# Mutating an antibody Fv against an Allokutzneria AMED_5909 family protein

Target, an AMED_5909 family protein from Allokutzneria: MRRRDGWAVAMRSRTLLEARETLLRLRPAPHARPSEWHTYHQQTVEVYAQVAEVDTDHRHEALYWVSHVRQKLADVEQRLPRQRR

Starting Fv: VH: QVQLVESGGGVVRPGRSLRLSCAASGFTFSFNIMNWVRQAPGKGLEWVAYILPMSSDKYYRDSVKGRFTISRDDSKNTLYLQMNSLRTEDTAVYYCARIVFLESKRTGGIGMQLVWGLGTTVTVSS VL: DIVMTQSPLSLSVTPGEPASISCRSSQSLVNSDGLTYLDWYLQKPGHSPQLLIYLVSNRLSGVPDRFSGSGSGTEYTLKISRVEAEDVGVYYCMQDRHNPFTFGQGTKLEIK

Predicted starting complex, target first:
Amino acid sequence: MRRRDGWAVAMRSRTLLEARETLLRLRPAPHARPSEWHTYHQQTVEVYAQVAEVDTDHRHEALYWVSHVRQKLADVEQRLPRQRR
Amino acid sequence: QVQLVESGGGVVRPGRSLRLSCAASGFTFSFNIMNWVRQAPGKGLEWVAYILPMSSDKYYRDSVKGRFTISRDDSKNTLYLQMNSLRTEDTAVYYCARIVFLESKRTGGIGMQLVWGLGTTVTVSS
Amino acid sequence: DIVMTQSPLSLSVTPGEPASISCRSSQSLVNSDGLTYLDWYLQKPGHSPQLLIYLVSNRLSGVPDRFSGSGSGTEYTLKISRVEAEDVGVYYCMQDRHNPFTFGQGTKLEIK
């Protein structure tokens, strides 16, 4: 419940600062399961992509975070069990 | 060694379509924001579009919006530009370009470097 | 769109002498973070463009220190303190403060 509400707030951020503050509150505990970190990074990429569109004064930094968090997402994906197809 | 190699250029009549490809190697393609930039004969450089790593987020210059579609296939390390309703003013060498971010400790902040491919020529003439 | 206007459009320089290229933007390139999003590219004959200077005055790693950039607001300058033969090509200023990214018309540098 609270995390779903928090992600909706994050996706409506109008500024990079607002987004970073909301994302900090949504951050998993350091020892959280890899699946929780995967969800966090996946959603965070979307938040920064949206911010890059609306906060043009901070577009470069938002785009940097899109690319950087995508790398962290890939790192976590290496630690998850691979789904068979 | 980073390489960006464009292909799919050619000579077409106005109103036709072309699909450009850019084969990437030497870096992790899926992490990178990718661009198309063009250079008309004897003219300067004109940015066309970029696409974010999560391929749903795309940005276009106004003159190509609705006619051109940028896309990517991360499994093939390939960037695409679908060009529809081509006009004579679309005639140019088309470059694929990768964004590399540059952190400045001297001044602070984050700069952008475009790292360019070899280019492919598109000619639209009647 | 932000219009970037370069001058001169062509420059012929004796080796060892300085060169200076101006770039003017139709709007300020200064961002609210205090930074200015103006870059310089060189396109050598037969090659794709390569970055020289970013954020007005930062040299990319490997760019010789004879290249320097300066400026503020809407006016910017690229200087080459001693021109060498490998400096020939077309120089472009570029802004990435505003969408779309835009380039100047280019300044062709030649050796006398």

The site is mostly helical. The heavy chain (HC) covers target Leu63, Tyr64 and Val66, a hydrophobic patch bordered by Glu53 and Arg70. The light chain (LC) meets target Asp57, in a loop, and nearby Arg59 and His60.

Binder residues carry HC or LC, and numbering is sequential along each chain. Each trial is compared with the parent, the best design so far. All structures and outcomes are computed predictions, not experimental observations.

## Trial 1: HC proline 53 to leucine

Leucine scores below the parent. HC Pro53, in CDR-H2, rests against target Val66 and Arg70, and the variant cannot be placed reliably. Leucine is also hydrophobic, so proline's compact shape or rigid backbone may be what matters.

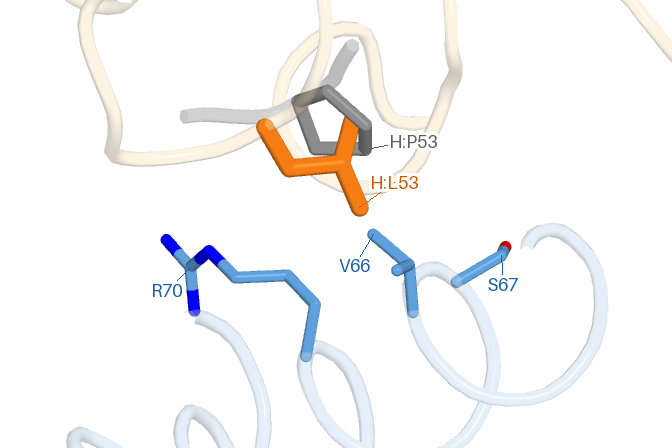
HC proline 53 to leucine, with the old side chain gray, the new one orange, and target Val66, Ser67 and Arg70 blue. Only one of the repeated predictions is pictured each time, with dashes for its possible hydrogen bonds; a bond that most other predictions lack is treated as absent in the text.

## Trial 2: HC phenylalanine 31 to serine and proline 53 to asparagine

The pair scores below the parent. HC Phe31 lies against target Arg70, Gln71 and Ala74, so both mutations replace packing rings with small polar groups. The resulting pose is uncertain, and neither can be blamed alone.

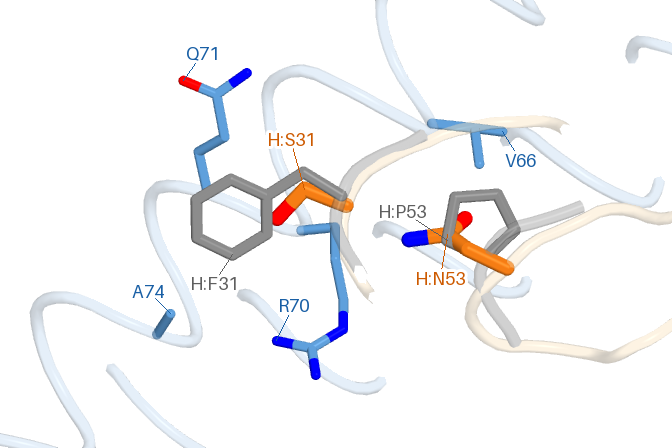
HC phenylalanine 31 to serine and proline 53 to asparagine, overlaid on the parent's pose beside target Val66, Arg70, Gln71 and Ala74.

## Trial 3: HC phenylalanine 101 to proline

This variant falls below the parent. HC Phe101, in CDR-H3, covers target Leu63 and Tyr64. No dependable pose emerges, but proline removes the aromatic surface and may bend the loop.

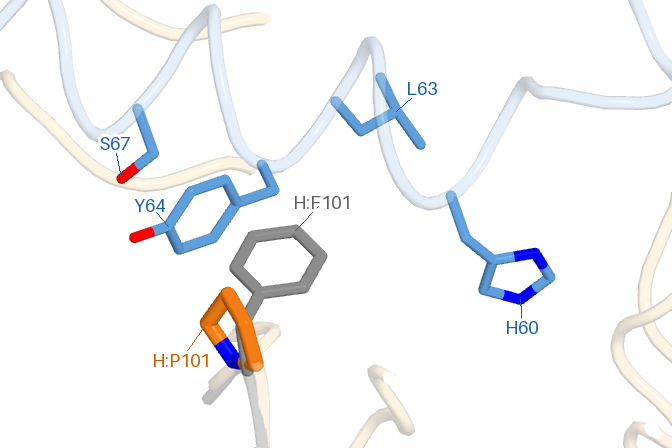
HC phenylalanine 101 to proline, overlaid on the parent's pose beside target Leu63 and Tyr64.

## Trial 4: LC serine 32 to histidine

Histidine scores below serine. LC Ser32 only grazes target Asp57 and His58. A ring may crowd that loop, though the variant's placement is too uncertain to tell.

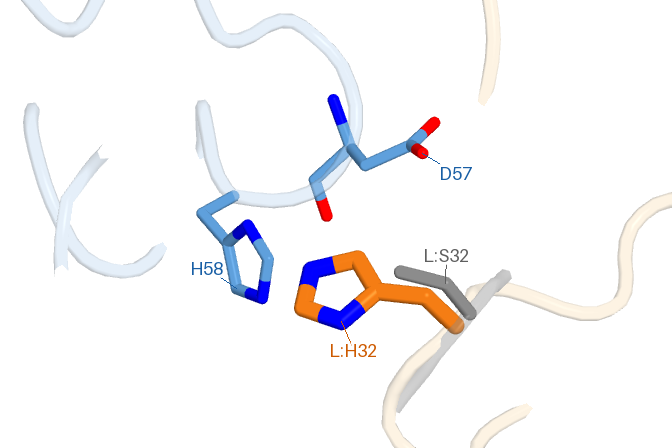
LC serine 32 to histidine, overlaid on the parent's pose beside target Asp57 and His58.

## Trial 5: HC phenylalanine 31 to histidine and serine 55 to glycine

Together these score about level with the parent, which stays. HC His31 keeps the backbone hydrogen bond to target Ser67 and the packing against Arg70 and Gln71, losing only Ala74. HC position 55 makes no lasting contact either way. The phenyl ring may be dispensable.

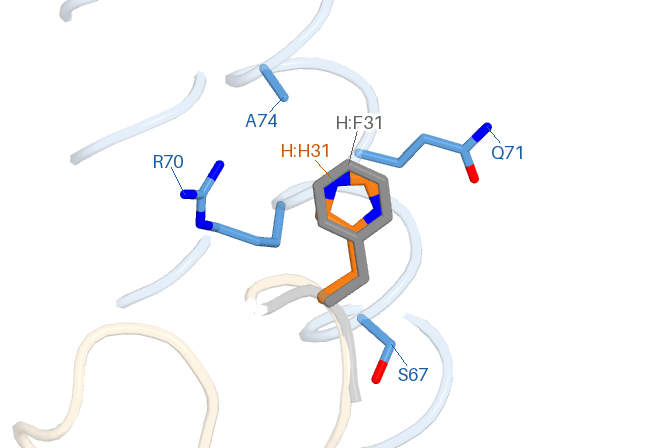
HC phenylalanine 31 to histidine, with target Ser67, Arg70, Gln71 and Ala74.

## Trial 6: LC asparagine 99 to arginine

Arginine scores above the parent and is carried forward. Where LC Asn99 merely brushes target Arg59, the longer side chain lies along it and forms a salt bridge with target Glu53. These gains probably outweigh both the repulsion between the arginines and the lost packing of HC Glu103 against target Tyr64.

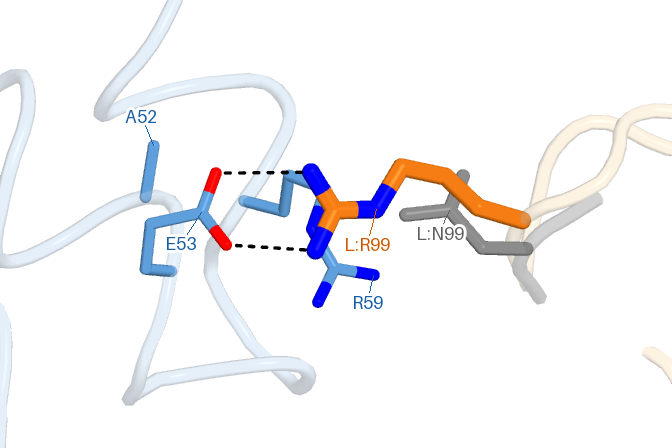
LC asparagine 99 to arginine, with target Glu53 and Arg59.

## Trial 7: HC methionine 54 to aspartate

The variant scores far below the parent. There, HC Met54 nestles among target Gln42, Val45, Arg70 and Leu73. Aspartate yields no trustworthy pose. Its short, charged side chain probably cannot fill this partly hydrophobic space and is costly to remove from water.

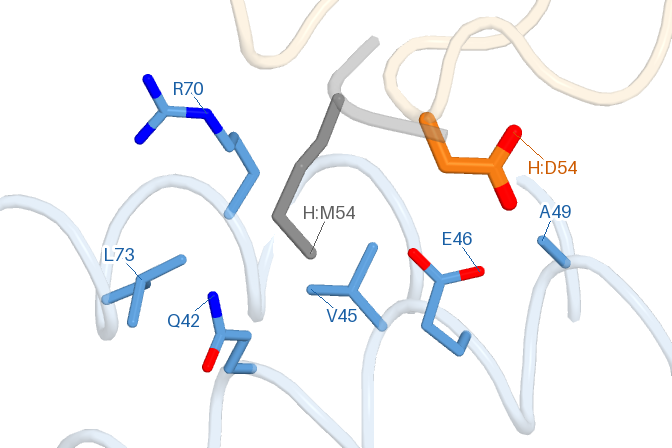
HC methionine 54 to aspartate, overlaid on the parent's pose beside target Gln42, Val45, Arg70 and Leu73.

## Trial 8: LC histidine 98 to tyrosine

Tyrosine roughly ties with the parent and is not kept. LC His98 skims target Arg59, whereas tyrosine leans on target Thr56. That new contact apparently adds little.

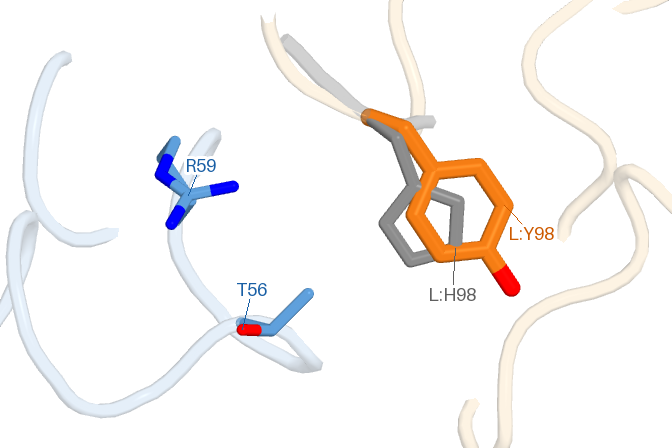
LC histidine 98 to tyrosine, with target Thr56 and Arg59.

## Trial 9: LC aspartate 33 to serine

With serine, the design scores above the parent and replaces it. LC Asp33 grazes target Asp57, while serine grazes target His58. LC Ser32 trades packing against target Asp57 for a backbone hydrogen bond to it, and LC Arg97 gains a hydrogen bond to the target Thr56 backbone. HC Ile110 loses its packing with target Tyr64. Removing a negative charge beside another plausibly lets the loops settle together.

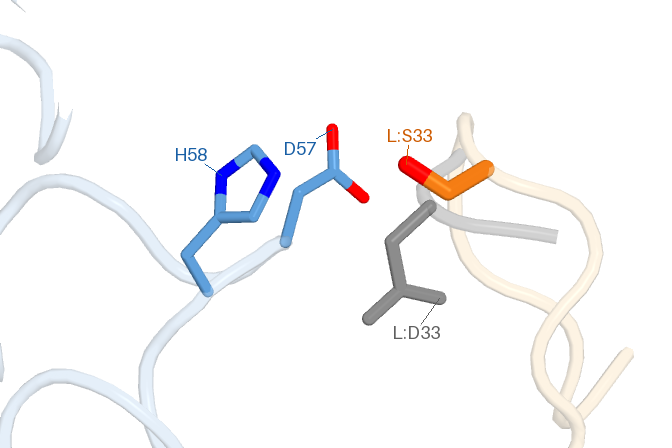
LC aspartate 33 to serine, with target Asp57 and His58.

## Trial 10: LC aspartate 96 to methionine

The score is essentially unchanged, so aspartate stays. Its packing against target His60 gives way to a backbone hydrogen bond, and HC Met112 reaches target Leu63. The exchange appears even.

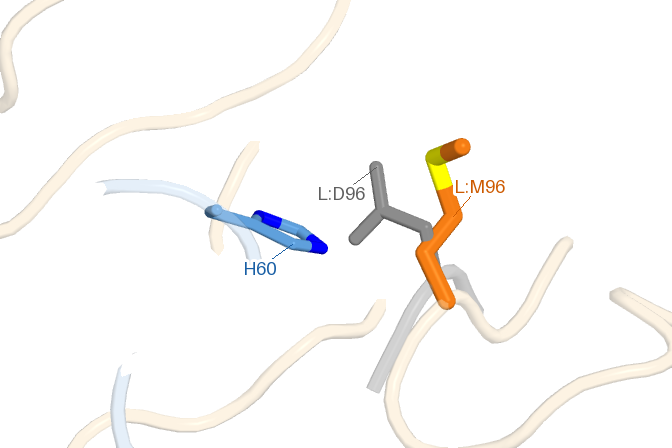
LC aspartate 96 to methionine, with target His60.

## Trial 11: HC phenylalanine 101 to tyrosine

Tyrosine scores far below the parent. The ring still meets target Leu63 and Tyr64, and contacts appear elsewhere, including LC hydrogen bonds to target His58 and Glu61. The contacts do not explain the drop; one possibility is the cost of burying an unpaired hydroxyl.

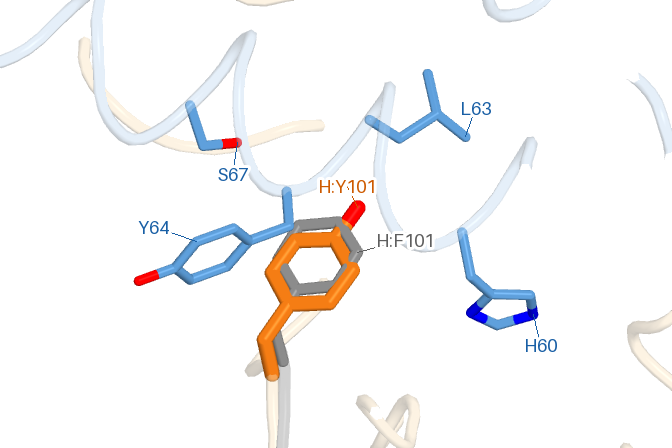
HC phenylalanine 101 to tyrosine, with target Leu63 and Tyr64.

## Trial 12: LC tyrosine 37 to alanine

Alanine scores on a par with the parent and is set aside. LC Tyr37 presses against target His60, which alanine scarcely reaches, and LC Asp96 also loses its packing there. These contacts seem to contribute little.

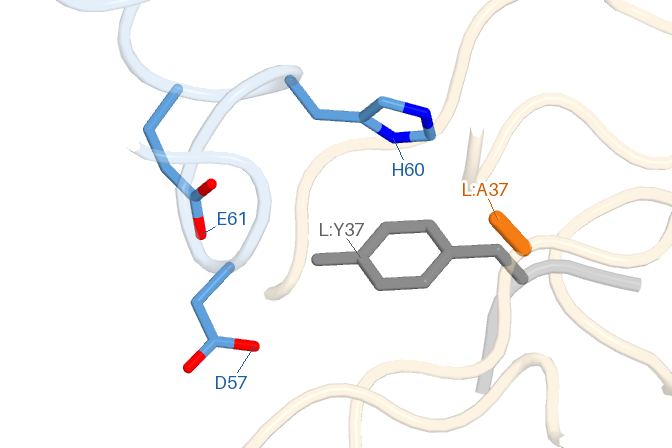
LC tyrosine 37 to alanine, with target Asp57, His60 and Glu61.

## Trial 13: LC histidine 98 to tyrosine

On the parent carrying LC Ser33, this mutation again scores about level and is dropped. Both rings only brush target Arg59, suggesting a peripheral position.

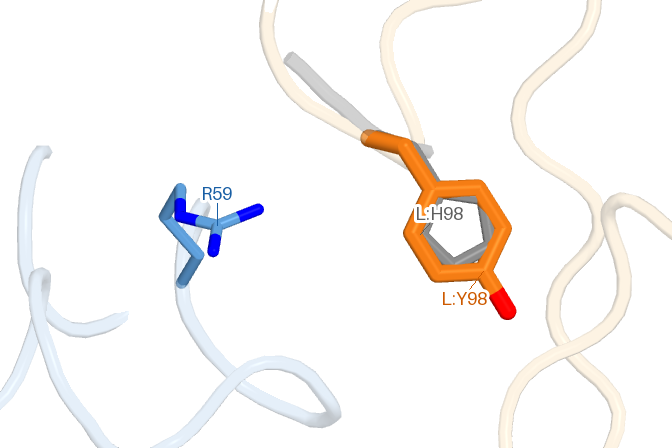
LC histidine 98 to tyrosine, with target Arg59.

## Trial 14: HC phenylalanine 101 to isoleucine

The score lands far below the parent's. Isoleucine holds target Tyr64 but loses Leu63. New contacts from HC Met112 to target Leu63 and HC Ser30 to target Arg70 evidently do not compensate. A branched hydrophobic group seems a poor substitute for a flat ring spanning the patch.

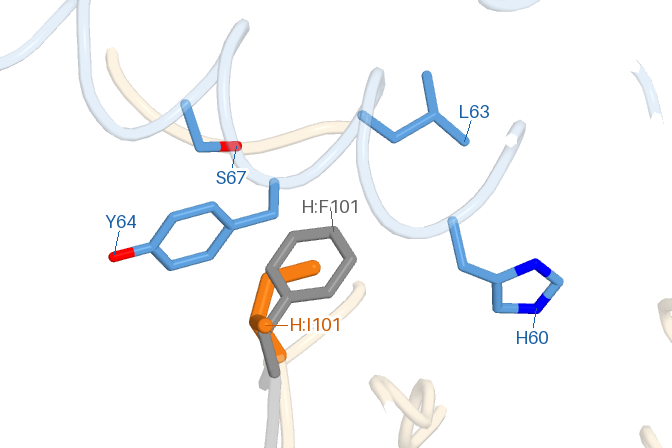
HC phenylalanine 101 to isoleucine, with target Leu63 and Tyr64.

## Trial 15: HC glycine 109 to leucine

Leucine comes in below the parent. HC Gly109 lightly touches target Glu61, while leucine finds no stable partner, although HC Ile110 regains target Tyr64. CDR-H3 may need glycine's backbone freedom here.

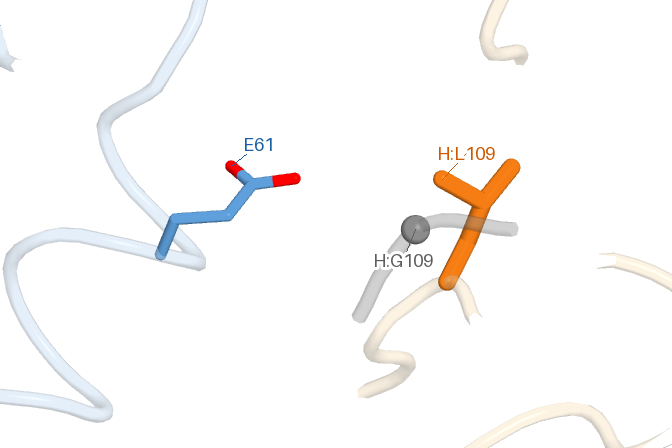
HC glycine 109 to leucine, with target Glu61.

## Trial 16: HC phenylalanine 31 to tyrosine and LC aspartate 96 to threonine

The combination scores much like the parent and is not adopted. HC Tyr31 reproduces phenylalanine's contacts, LC Thr96 replaces packing against target His60 with hydrogen bonds, and HC Met112 picks up target Leu63. Both positions look tolerant, though opposing effects could cancel.

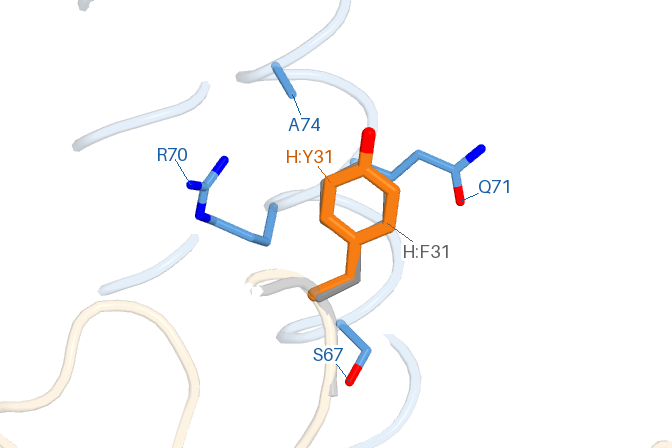
HC phenylalanine 31 to tyrosine, with target Ser67, Arg70, Gln71 and Ala74.

## Trial 17: HC aspartate 57 to valine

Valine lifts the score above the parent's and is kept. HC Asp57 hardly reaches target Ala49, whereas valine sits against target Glu53. With target Glu46 also nearby, a neutral side chain probably relieves repulsion while adding packing.

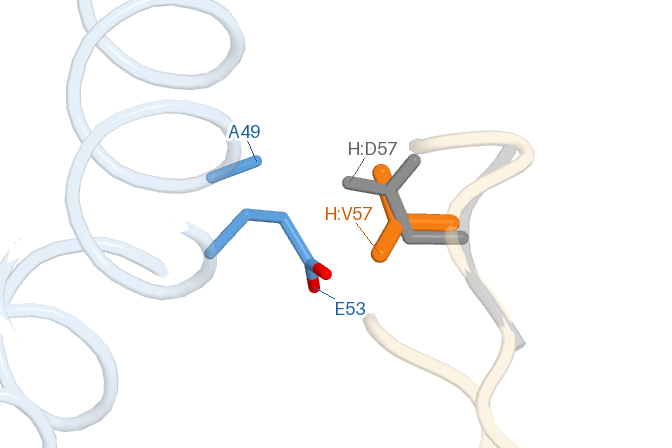
HC aspartate 57 to valine, with target Ala49 and Glu53.

## Trial 18: HC phenylalanine 31 to alanine and LC leucine 35 to glutamine

This pair scores above the parent, and both mutations are retained. HC Ala31 keeps the contacts with target Ser67, Arg70 and Gln71 but loses Ala74. HC Thr28 now packs against and hydrogen bonds to target Gln71, and HC Ser30 bonds to target Arg70. LC Leu35 grazes target Glu61, while glutamine makes no persistent contact.

Alanine may let CDR-H1 approach the helix, and glutamine may suit an exposed position, but their contributions cannot be separated.

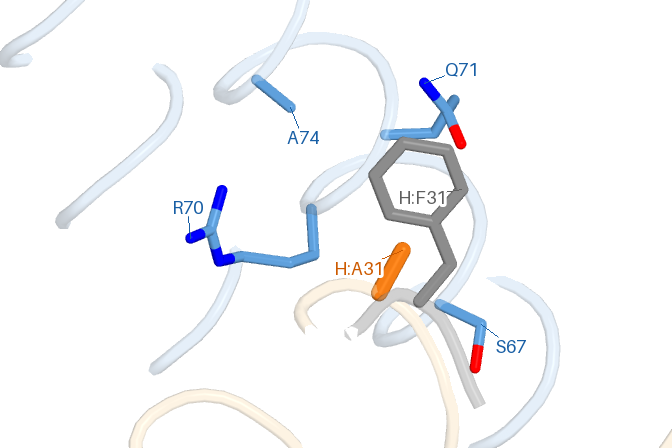
HC phenylalanine 31 to alanine, with target Ser67, Arg70, Gln71 and Ala74.

## The resulting design

The best design combines HC Ala31 and Val57 with LC Ser33, Gln35 and Arg99. It scores far above the start, and its interface is predicted with confidence.

Final Fv: VH: QVQLVESGGGVVRPGRSLRLSCAASGFTFSANIMNWVRQAPGKGLEWVAYILPMSSVKYYRDSVKGRFTISRDDSKNTLYLQMNSLRTEDTAVYYCARIVFLESKRTGGIGMQLVWGLGTTVTVSS VL: DIVMTQSPLSLSVTPGEPASISCRSSQSLVNSSGQTYLDWYLQKPGHSPQLLIYLVSNRLSGVPDRFSGSGSGTEYTLKISRVEAEDVGVYYCMQDRHRPFTFGQGTKLEIK

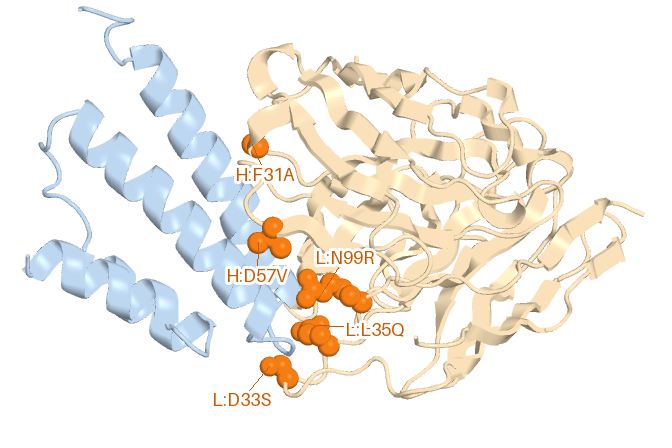
The final complex, with the target pale blue, the binder pale orange and side chains that differ from the start as orange spheres.

## What this target wants

The predictions favor a hydrophobic core: HC Phe101 across target Leu63 and Tyr64, HC Pro53 against target Val66 and Arg70, and HC Met54 beside target Val45. They disfavor tyrosine, isoleucine or proline at HC 101, aspartate at HC 54, and added bulk at HC 53, HC 109 or LC 32.

Around that core, they favor accommodating the target's acids. LC Arg99 pairs with target Glu53, while neutral HC Val57 and LC Ser33 score above aspartates near target Glu53 and Asp57, respectively.

HC 31 appears to need no ring, and a small residue there is compatible with CDR-H1 hydrogen bonds to target Ser67, Arg70 and Gln71. LC 37, 96 and 98 tolerate the mutations tried, with no clear gain in predicted binding.